Fitting a helical minibinder to a RelE/ParE family toxin

A surface that mixes charged and nonpolar groups poses a double problem: a partner must cover the hydrocarbon while compensating any charges it strips of water. The site on this type II toxin-antitoxin system RelE/ParE family toxin was of that kind, with a helix rich in arginine beside a loop bearing isoleucine and proline. Nothing was measured experimentally; all structures and binding effects were computational predictions.

The target sequence was: MIKNFADTETERLFATGKSRRLPPDILRRVVKRLTQLDAATMVEDLRIPPSNRLEPLGGNRSGQWSVRINDQWRLCFRFVGGDALDVEIVDYH

The starting binder, 64 residues forming two helices, was: MTPEEKEALRKELKRLGNKLNFYLVALDDAEEDGKEHSPETIDEKERFKALKAEYDRVLAIYLQ

Predicted complex (target, then binder):
């Protein structure tokens, strides 16, 4: 279950389905990924299907995971005890 | 079957159903991207079919 977000725009997007900062053409897909993340009970649930590209992050994002939205955008988060924390939409062109 | 066995099948159906839904979302995305014929999408369709067959098998047992 998603418990919090890294920024208020991602939080607003999850709560309302609307965003002022993200391109309109990805919003439906972002909402689908957030819904999948909210439904996950363990991080390995998100490895299915393989096209999610679930991967652990390193460096400044050590302790975080990412899943693919498309070729440019990723969903980043921490996953602790069945909960997703610090959920954020990140540009990965 | 025992109540415990029936509950275990119910939980398994929920687990399999969630996985099926994750595949359906990915297949919808692939169609949207014009990638419905890519090798990765073909592989994910085959994985979905296998998972659906397992779901249907467990469901048939559950409904007995």
């Amino acid at each position: 279950m998603i418990k919090n977000f890294a920024d208020t725009e991602t939080e607003r997007l999850f709560a309302t389905g609307k965003s002022r900062r993200l391109p309109p053409d990805i919003l439906r897909r972002v909402v689908k990924r957030l819904t999948q993340l909210d439904a996950a009970t363990m991080v390995e649930d998100l490895r299915i299907p393989p096209s999610n590209r679930l991967e652990p992050l390193g460096g400044n994002r050590s302790g975080q995971w990412s899943v693919r939205i498309n070729d440019q955008w990723r969903l980043c988060f921490r996953f602790v005890g069945g909960d997703a924390l610090d959920v954020e939409i990140v540009d990965y062109h | 079957m025992t109540p415990e066995e029936k509950e275990a099948l119910r939980k398994e159906l929920k687990r399999l159903g969630n996985k099926l839904n994750f595949y359906l979302v990915a297949l919808d995305d692939a169609e949207e991207d014009g990638k419905e014929h890519s090798p990765e999408t073909i592989d994910e369709k085959e994985r979905f079919k296998a998972l659906k067959a397992e779901y249907d098998r467990v469901l048939a047992i559950y409904l007995q």

Each variant was made from, and compared with, the best design up to that point, called the current lead. Residues belong to the binder unless labeled as the target's.

The first variant was Phe22→Asn + Glu44→His. Phe22, in helix 1, had rested against target Gln36 and Ile48, while Glu44, in helix 2, had touched target Pro49 and Pro50 and hydrogen-bonded to target Ser51. Relative to the start, the pair was predicted to favor complex formation, and it became the current lead. Asn22 stayed against target Gln36 and hydrogen-bonded to the backbone of target Ile48, His44 lay along target Pro49 through Ser51, and Tyr23 reached target Pro50. The fit to the loop may have improved, though neither edit could be credited alone.

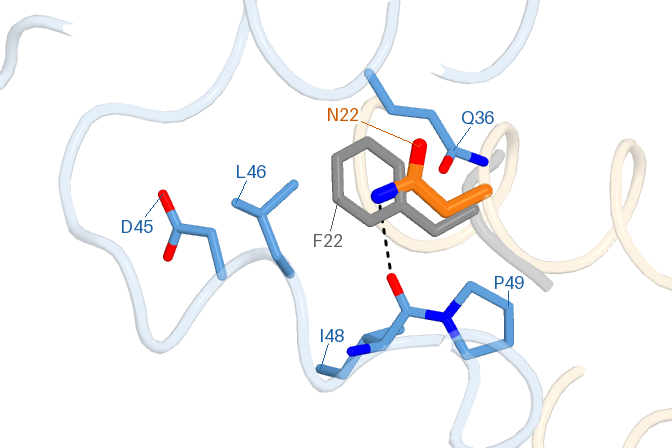
Phe22→Asn, with the old side chain gray, the new one orange, and target Gln36, Asp45, Leu46, Ile48 and Pro49 blue. These views use one predicted model apiece and draw its polar contacts as dashes; the text follows the consensus of the predictions, so the two can differ.

Asp29→Glu lengthened a helix 1 acid that had formed salt bridges with target Arg29, Lys32 and Arg33. The edit raised predicted affinity and was kept. Glu29 lay against target Arg29, made a backbone hydrogen bond with it, and paired its charge only with target Arg33, while Asn22 lost its hydrogen bond. The extra methylene perhaps allowed a better-placed ion pair.

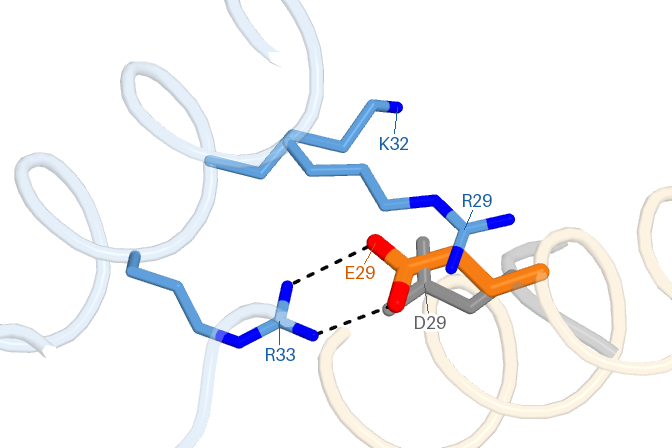
Asp29→Glu beside target Arg29, Lys32 and Arg33.

Glu29→His + Glu40→Asp altered that partner of target Arg33 along with a helix 2 acid that had touched target Ser51 and paired with target Arg53. In the model, the combination appeared highly detrimental to binding, and it was dropped. No reliable bound arrangement emerged, so lost charge at 29 and shorter reach at 40 remained only possible causes.

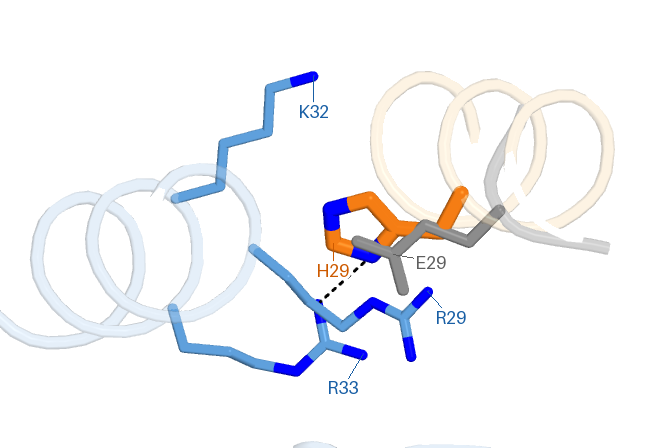
Glu29→His with target Arg29, Lys32 and Arg33.

Arg47→Gly removed a helix 2 side chain that had leaned on target Pro50. The computed result was an improvement, and the edit joined the current lead. Gly47 made no lasting contact, but His44 gained a hydrogen bond to the backbone of target Ser51, and Lys19 paired with target Asp45. Removing a bulky cation may have let the binder settle better against a basic surface.

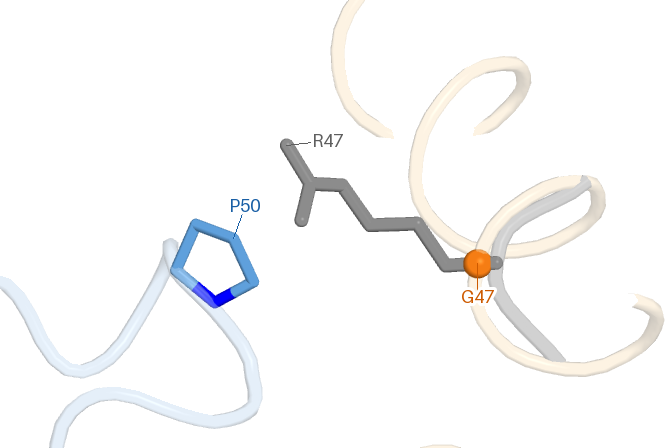
Arg47→Gly near target Pro50.

Asn22→His + Asp33→Gln changed helix 1 residues that had, respectively, touched target Gln36 and paired with target Arg29. The prediction was far worse, and the current lead stood. The binder could not be placed with confidence. Crowding by the ring or loss of the acid might have been responsible.

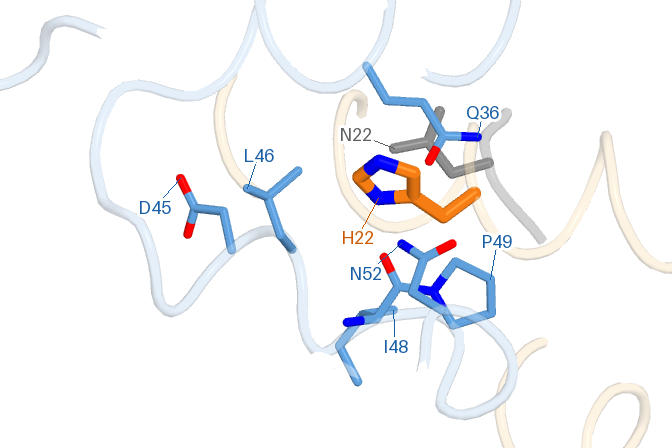
Asn22→His, laid onto the earlier design's pose, among target Gln36, Asp45, Ile48 and Asn52.

Ser38→Thr + Ala60→Lys changed the connecting loop and helix 2 at positions with no persistent target contact. Relative to the current lead, the pair seemed to leave modelled complex formation about the same and was not adopted. Neither new residue engaged the target, which probably explained the indifference.

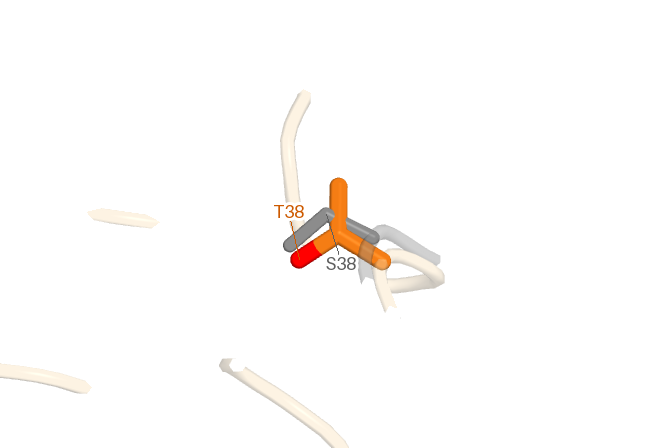
Ser38→Thr, with no target residue close enough to draw.

Glu32→Tyr replaced a helix 1 acid that had paired with target Arg29. The edit kept predicted affinity roughly unchanged and was not retained. Tyr32 only grazed that arginine, while Asp28 gained a salt bridge to target Arg28 and Arg15 met target Met42. These gains may have offset the lost ion pair.

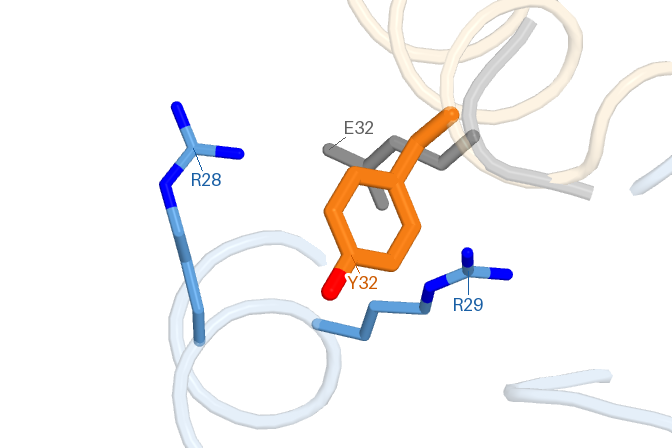
Glu32→Tyr beside target Arg28 and Arg29.

Arg15→Lys + His44→Leu changed a helix 1 partner of target Asp45 and the ring lying along target Pro49 through Ser51. The pair appeared detrimental to computed binding and was set aside. Lys15 made no stable contact, and Lys19 also let go of target Asp45. Leu44 touched target Pro50 and Ser51 but lacked the backbone hydrogen bond. Polar losses at either site could have mattered.

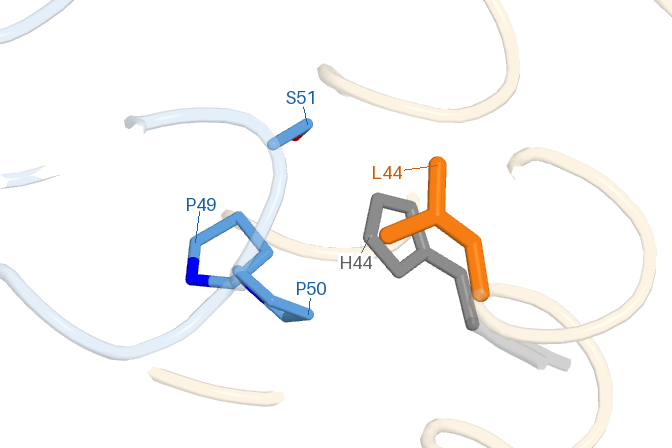
His44→Leu with target Pro49, Pro50 and Ser51.

Ala26→Ile enlarged a helix 1 residue that had sat against target Pro49. In sum, the prediction was a neutral change, and alanine stayed. Ile26 met the same proline, Asn18 gained a hydrogen bond to the backbone of target Ala39, and Glu40 lost touch with target Ser51. There was apparently room for more hydrocarbon but little net reward.

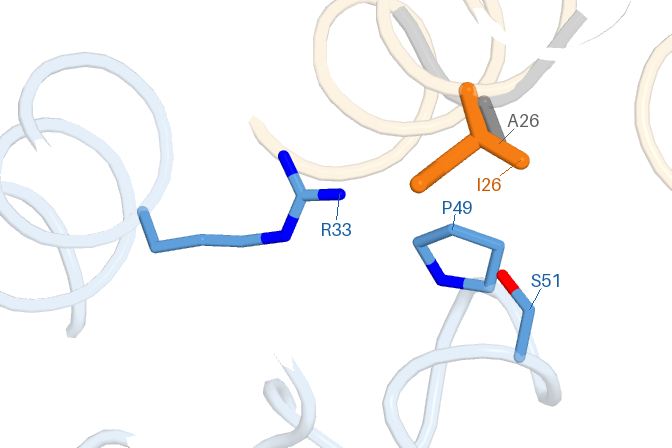
Ala26→Ile among target Arg33, Pro49 and Ser51.

Lys19→Arg + Glu40→Asp preserved both charges. Lys19, in helix 1, had lain against target Ile48 and Asp45, pairing with the latter, and Glu40 had met target Ser51 and Arg53. The variant was predicted to be worse and was discarded. Both salt bridges survived, but Arg19 no longer nestled against target Asp45, nor Asp40 against target Ser51. Shape and reach therefore seemed to matter as well as charge.

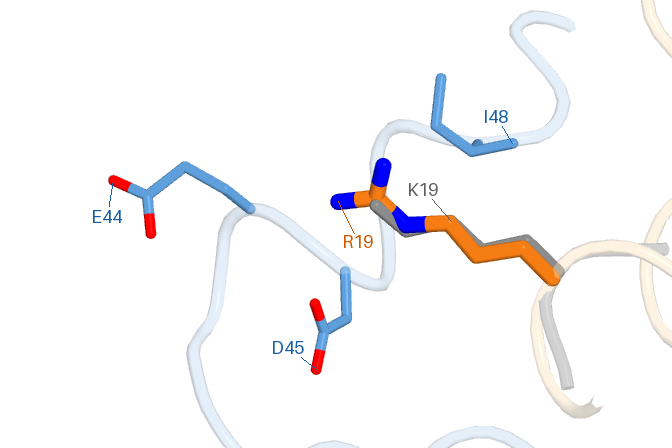
Lys19→Arg near target Glu44, Asp45 and Ile48.

Lys19→Gly + Glu32→Asp removed the side chain touching target Asp45 and Ile48 and shortened an acid paired with target Arg29. Relative to the current lead, the pair was predicted to favor complex formation, and both edits were carried forward. Gly19 merely brushed target Ile48, and Asp32 paired with target Arg28. The new pairing may have helped, or the lysine may have been dispensable because Arg15 already engaged target Asp45; the effects were not separated.

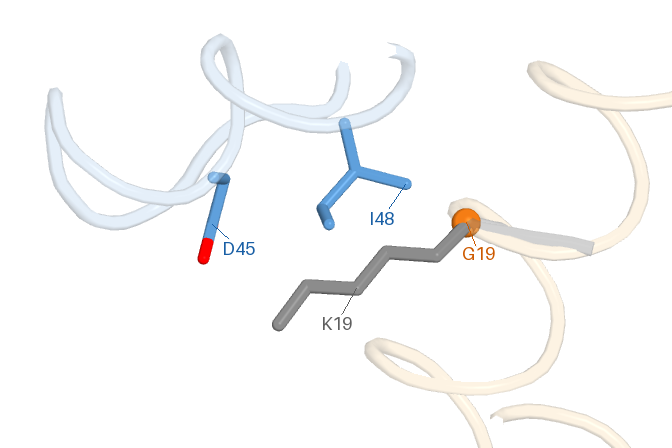
Lys19→Gly near target Asp45 and Ile48.

Arg15→Tyr + His44→Val replaced that partner of target Asp45 and the histidine on target Pro49 through Ser51. The edits sharply lowered predicted affinity and were rejected. Tyr15 offered target Asp45 a hydrogen bond in place of a salt bridge, and Val44 had no lasting hold on the target, probably because it was too short.

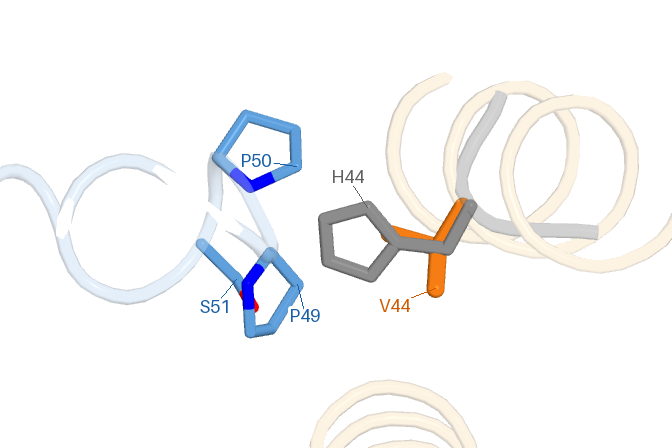
His44→Val with target Pro49, Pro50 and Ser51.

His37→Asp + His44→Asn changed a loop residue that had no regular target contact, together with the same histidine on the target's proline loop. The pair appeared detrimental to modelled binding and was not kept. Asp37 remained unengaged, while Asn44 hydrogen-bonded to target Ser51 but no longer covered the prolines. A hydrogen bond alone seemed a poor substitute for the ring, although the loop edit might also have contributed.

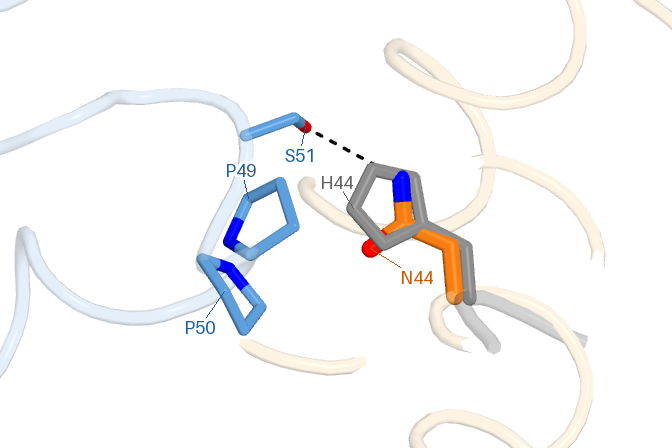
His44→Asn beside target Pro49, Pro50 and Ser51.

Asn22→Glu + Asp33→Thr altered the neighbor of target Gln36 and the acid paired with target Arg29. The computed result was a large setback, and the current lead was unchanged. No dependable complex was obtained. As with Asn22→His + Asp33→Gln, position 33 had lost its charge, a plausible common cause that could not be disentangled from the change at 22.

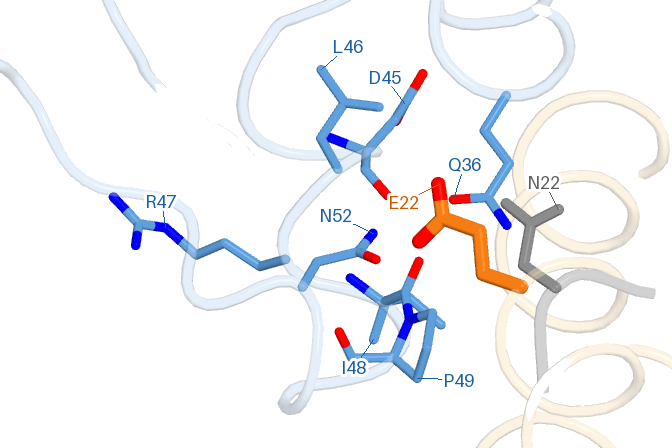
Asn22→Glu, laid onto the earlier design's pose, among target Gln36, Asp45, Ile48 and Asn52.

Asp32→Glu + His44→Asn lengthened the partner of target Arg28 and again replaced the ring on target Pro49 through Ser51. The prediction came out worse, and neither edit was adopted. Glu32 paired with both target Arg28 and Arg29, but Asn44 only skimmed the loop. Since both variants containing Asn44 fell behind, poorer coverage of the loop was the likelier cause.

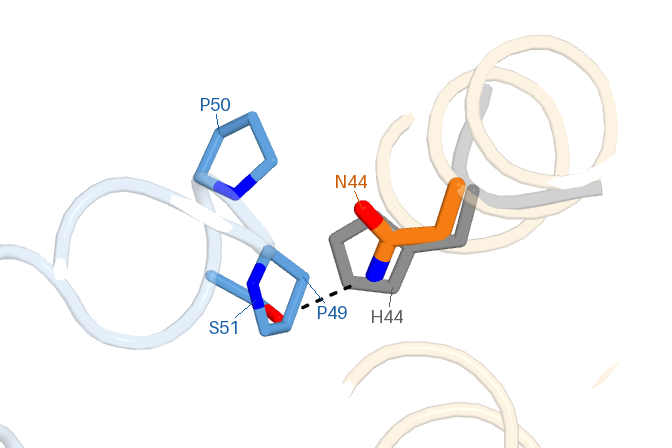
His44→Asn with target Pro49, Pro50 and Ser51.

Lys52→Met changed a helix 2 residue that had made no sustained contact with the target. Relative to the current lead, the edit was predicted to disfavor complex formation, and lysine stayed. Met52 did not engage the target either, so the contacts did not explain the result.

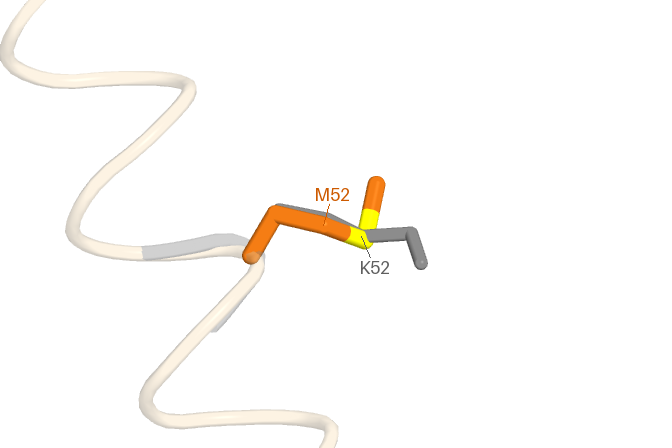
Lys52→Met, with no target residue near enough to show.

Glu40→Thr + His44→Arg replaced the helix 2 residues that together had engaged target Pro49 through Ser51 and target Arg53. The edits greatly lowered predicted affinity and were dropped. The binder's placement was uncertain, but removing an acid and adding a cation near a target arginine could have been electrostatically costly.

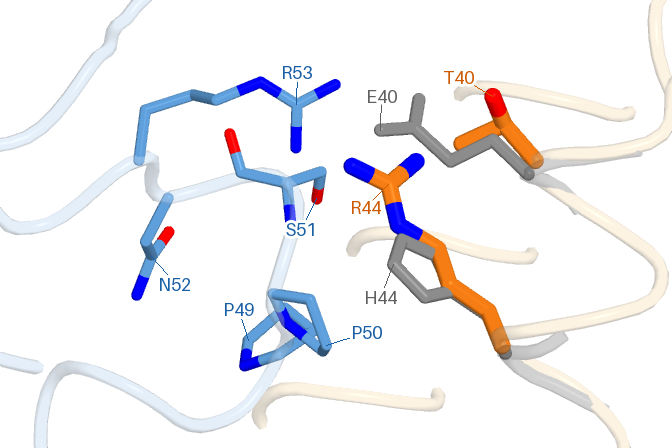
Glu40→Thr + His44→Arg, laid onto the earlier design's pose, with target Pro49 through Arg53.

Glu29→His + Asp33→Ala removed the acids paired with target Arg33 and Arg29, respectively. In the model, the pair appeared severely detrimental to binding, and it was rejected. No trustworthy bound structure resulted. The target's basic helix had probably lost too much complementary charge.

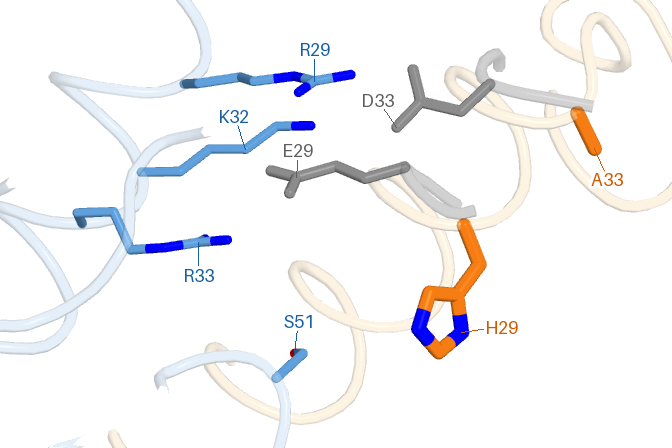
Glu29→His + Asp33→Ala with target Arg29, Lys32, Arg33 and Ser51.

The best design overall carried Lys19→Gly + Phe22→Asn + Asp29→Glu + Glu32→Asp + Glu44→His + Arg47→Gly. It was predicted to bind far better than the start, and its interface was modelled with confidence.

Its sequence was: MTPEEKEALRKELKRLGNGLNNYLVALDEAEDDGKEHSPETIDHKEGFKALKAEYDRVLAIYLQ

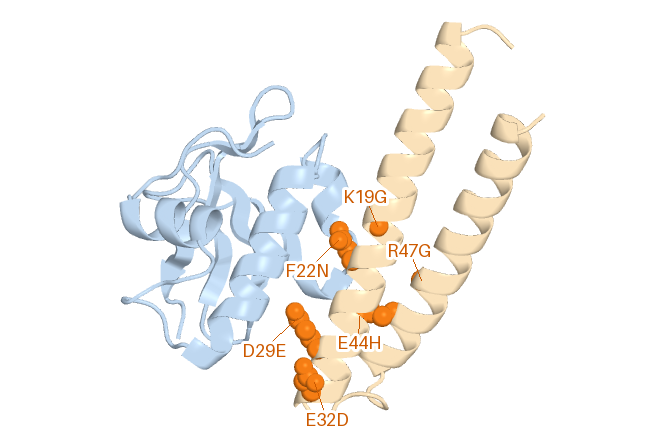
The whole final complex, with the target pale blue, the binder pale orange, and side chains that differ from the start as orange spheres.

Taken together, the predictions favored a binder that presented acids to the target's arginines: Glu29 to target Arg33, Asp32 to target Arg28, Asp33 to target Arg29, and Glu40 to target Arg53. Glutamate was preferred to aspartate at 29, whereas position 32 tolerated tyrosine. Arg15 supplied the opposite charge to target Asp45. On the target loop, the favored arrangement placed Tyr23 and Ala26 on the nonpolar stretch from target Ile48 to Pro50, with His44 both covering the prolines and hydrogen-bonding to the backbone of target Ser51. Asn22 against target Gln36 and Val25 against target Lys32 completed the interface, and no side chain was needed at 19 or 47.

The predictions disfavored variants that neutralized the acids at 29, 33 or 40, shortened Glu40, or replaced Arg15, Asn22 or His44, although each of those warnings rested on paired edits. They also disfavored methionine at 52, away from the interface. What they appeared to reward was complementary charge at a suitable reach, joined to a close fit over the proline loop.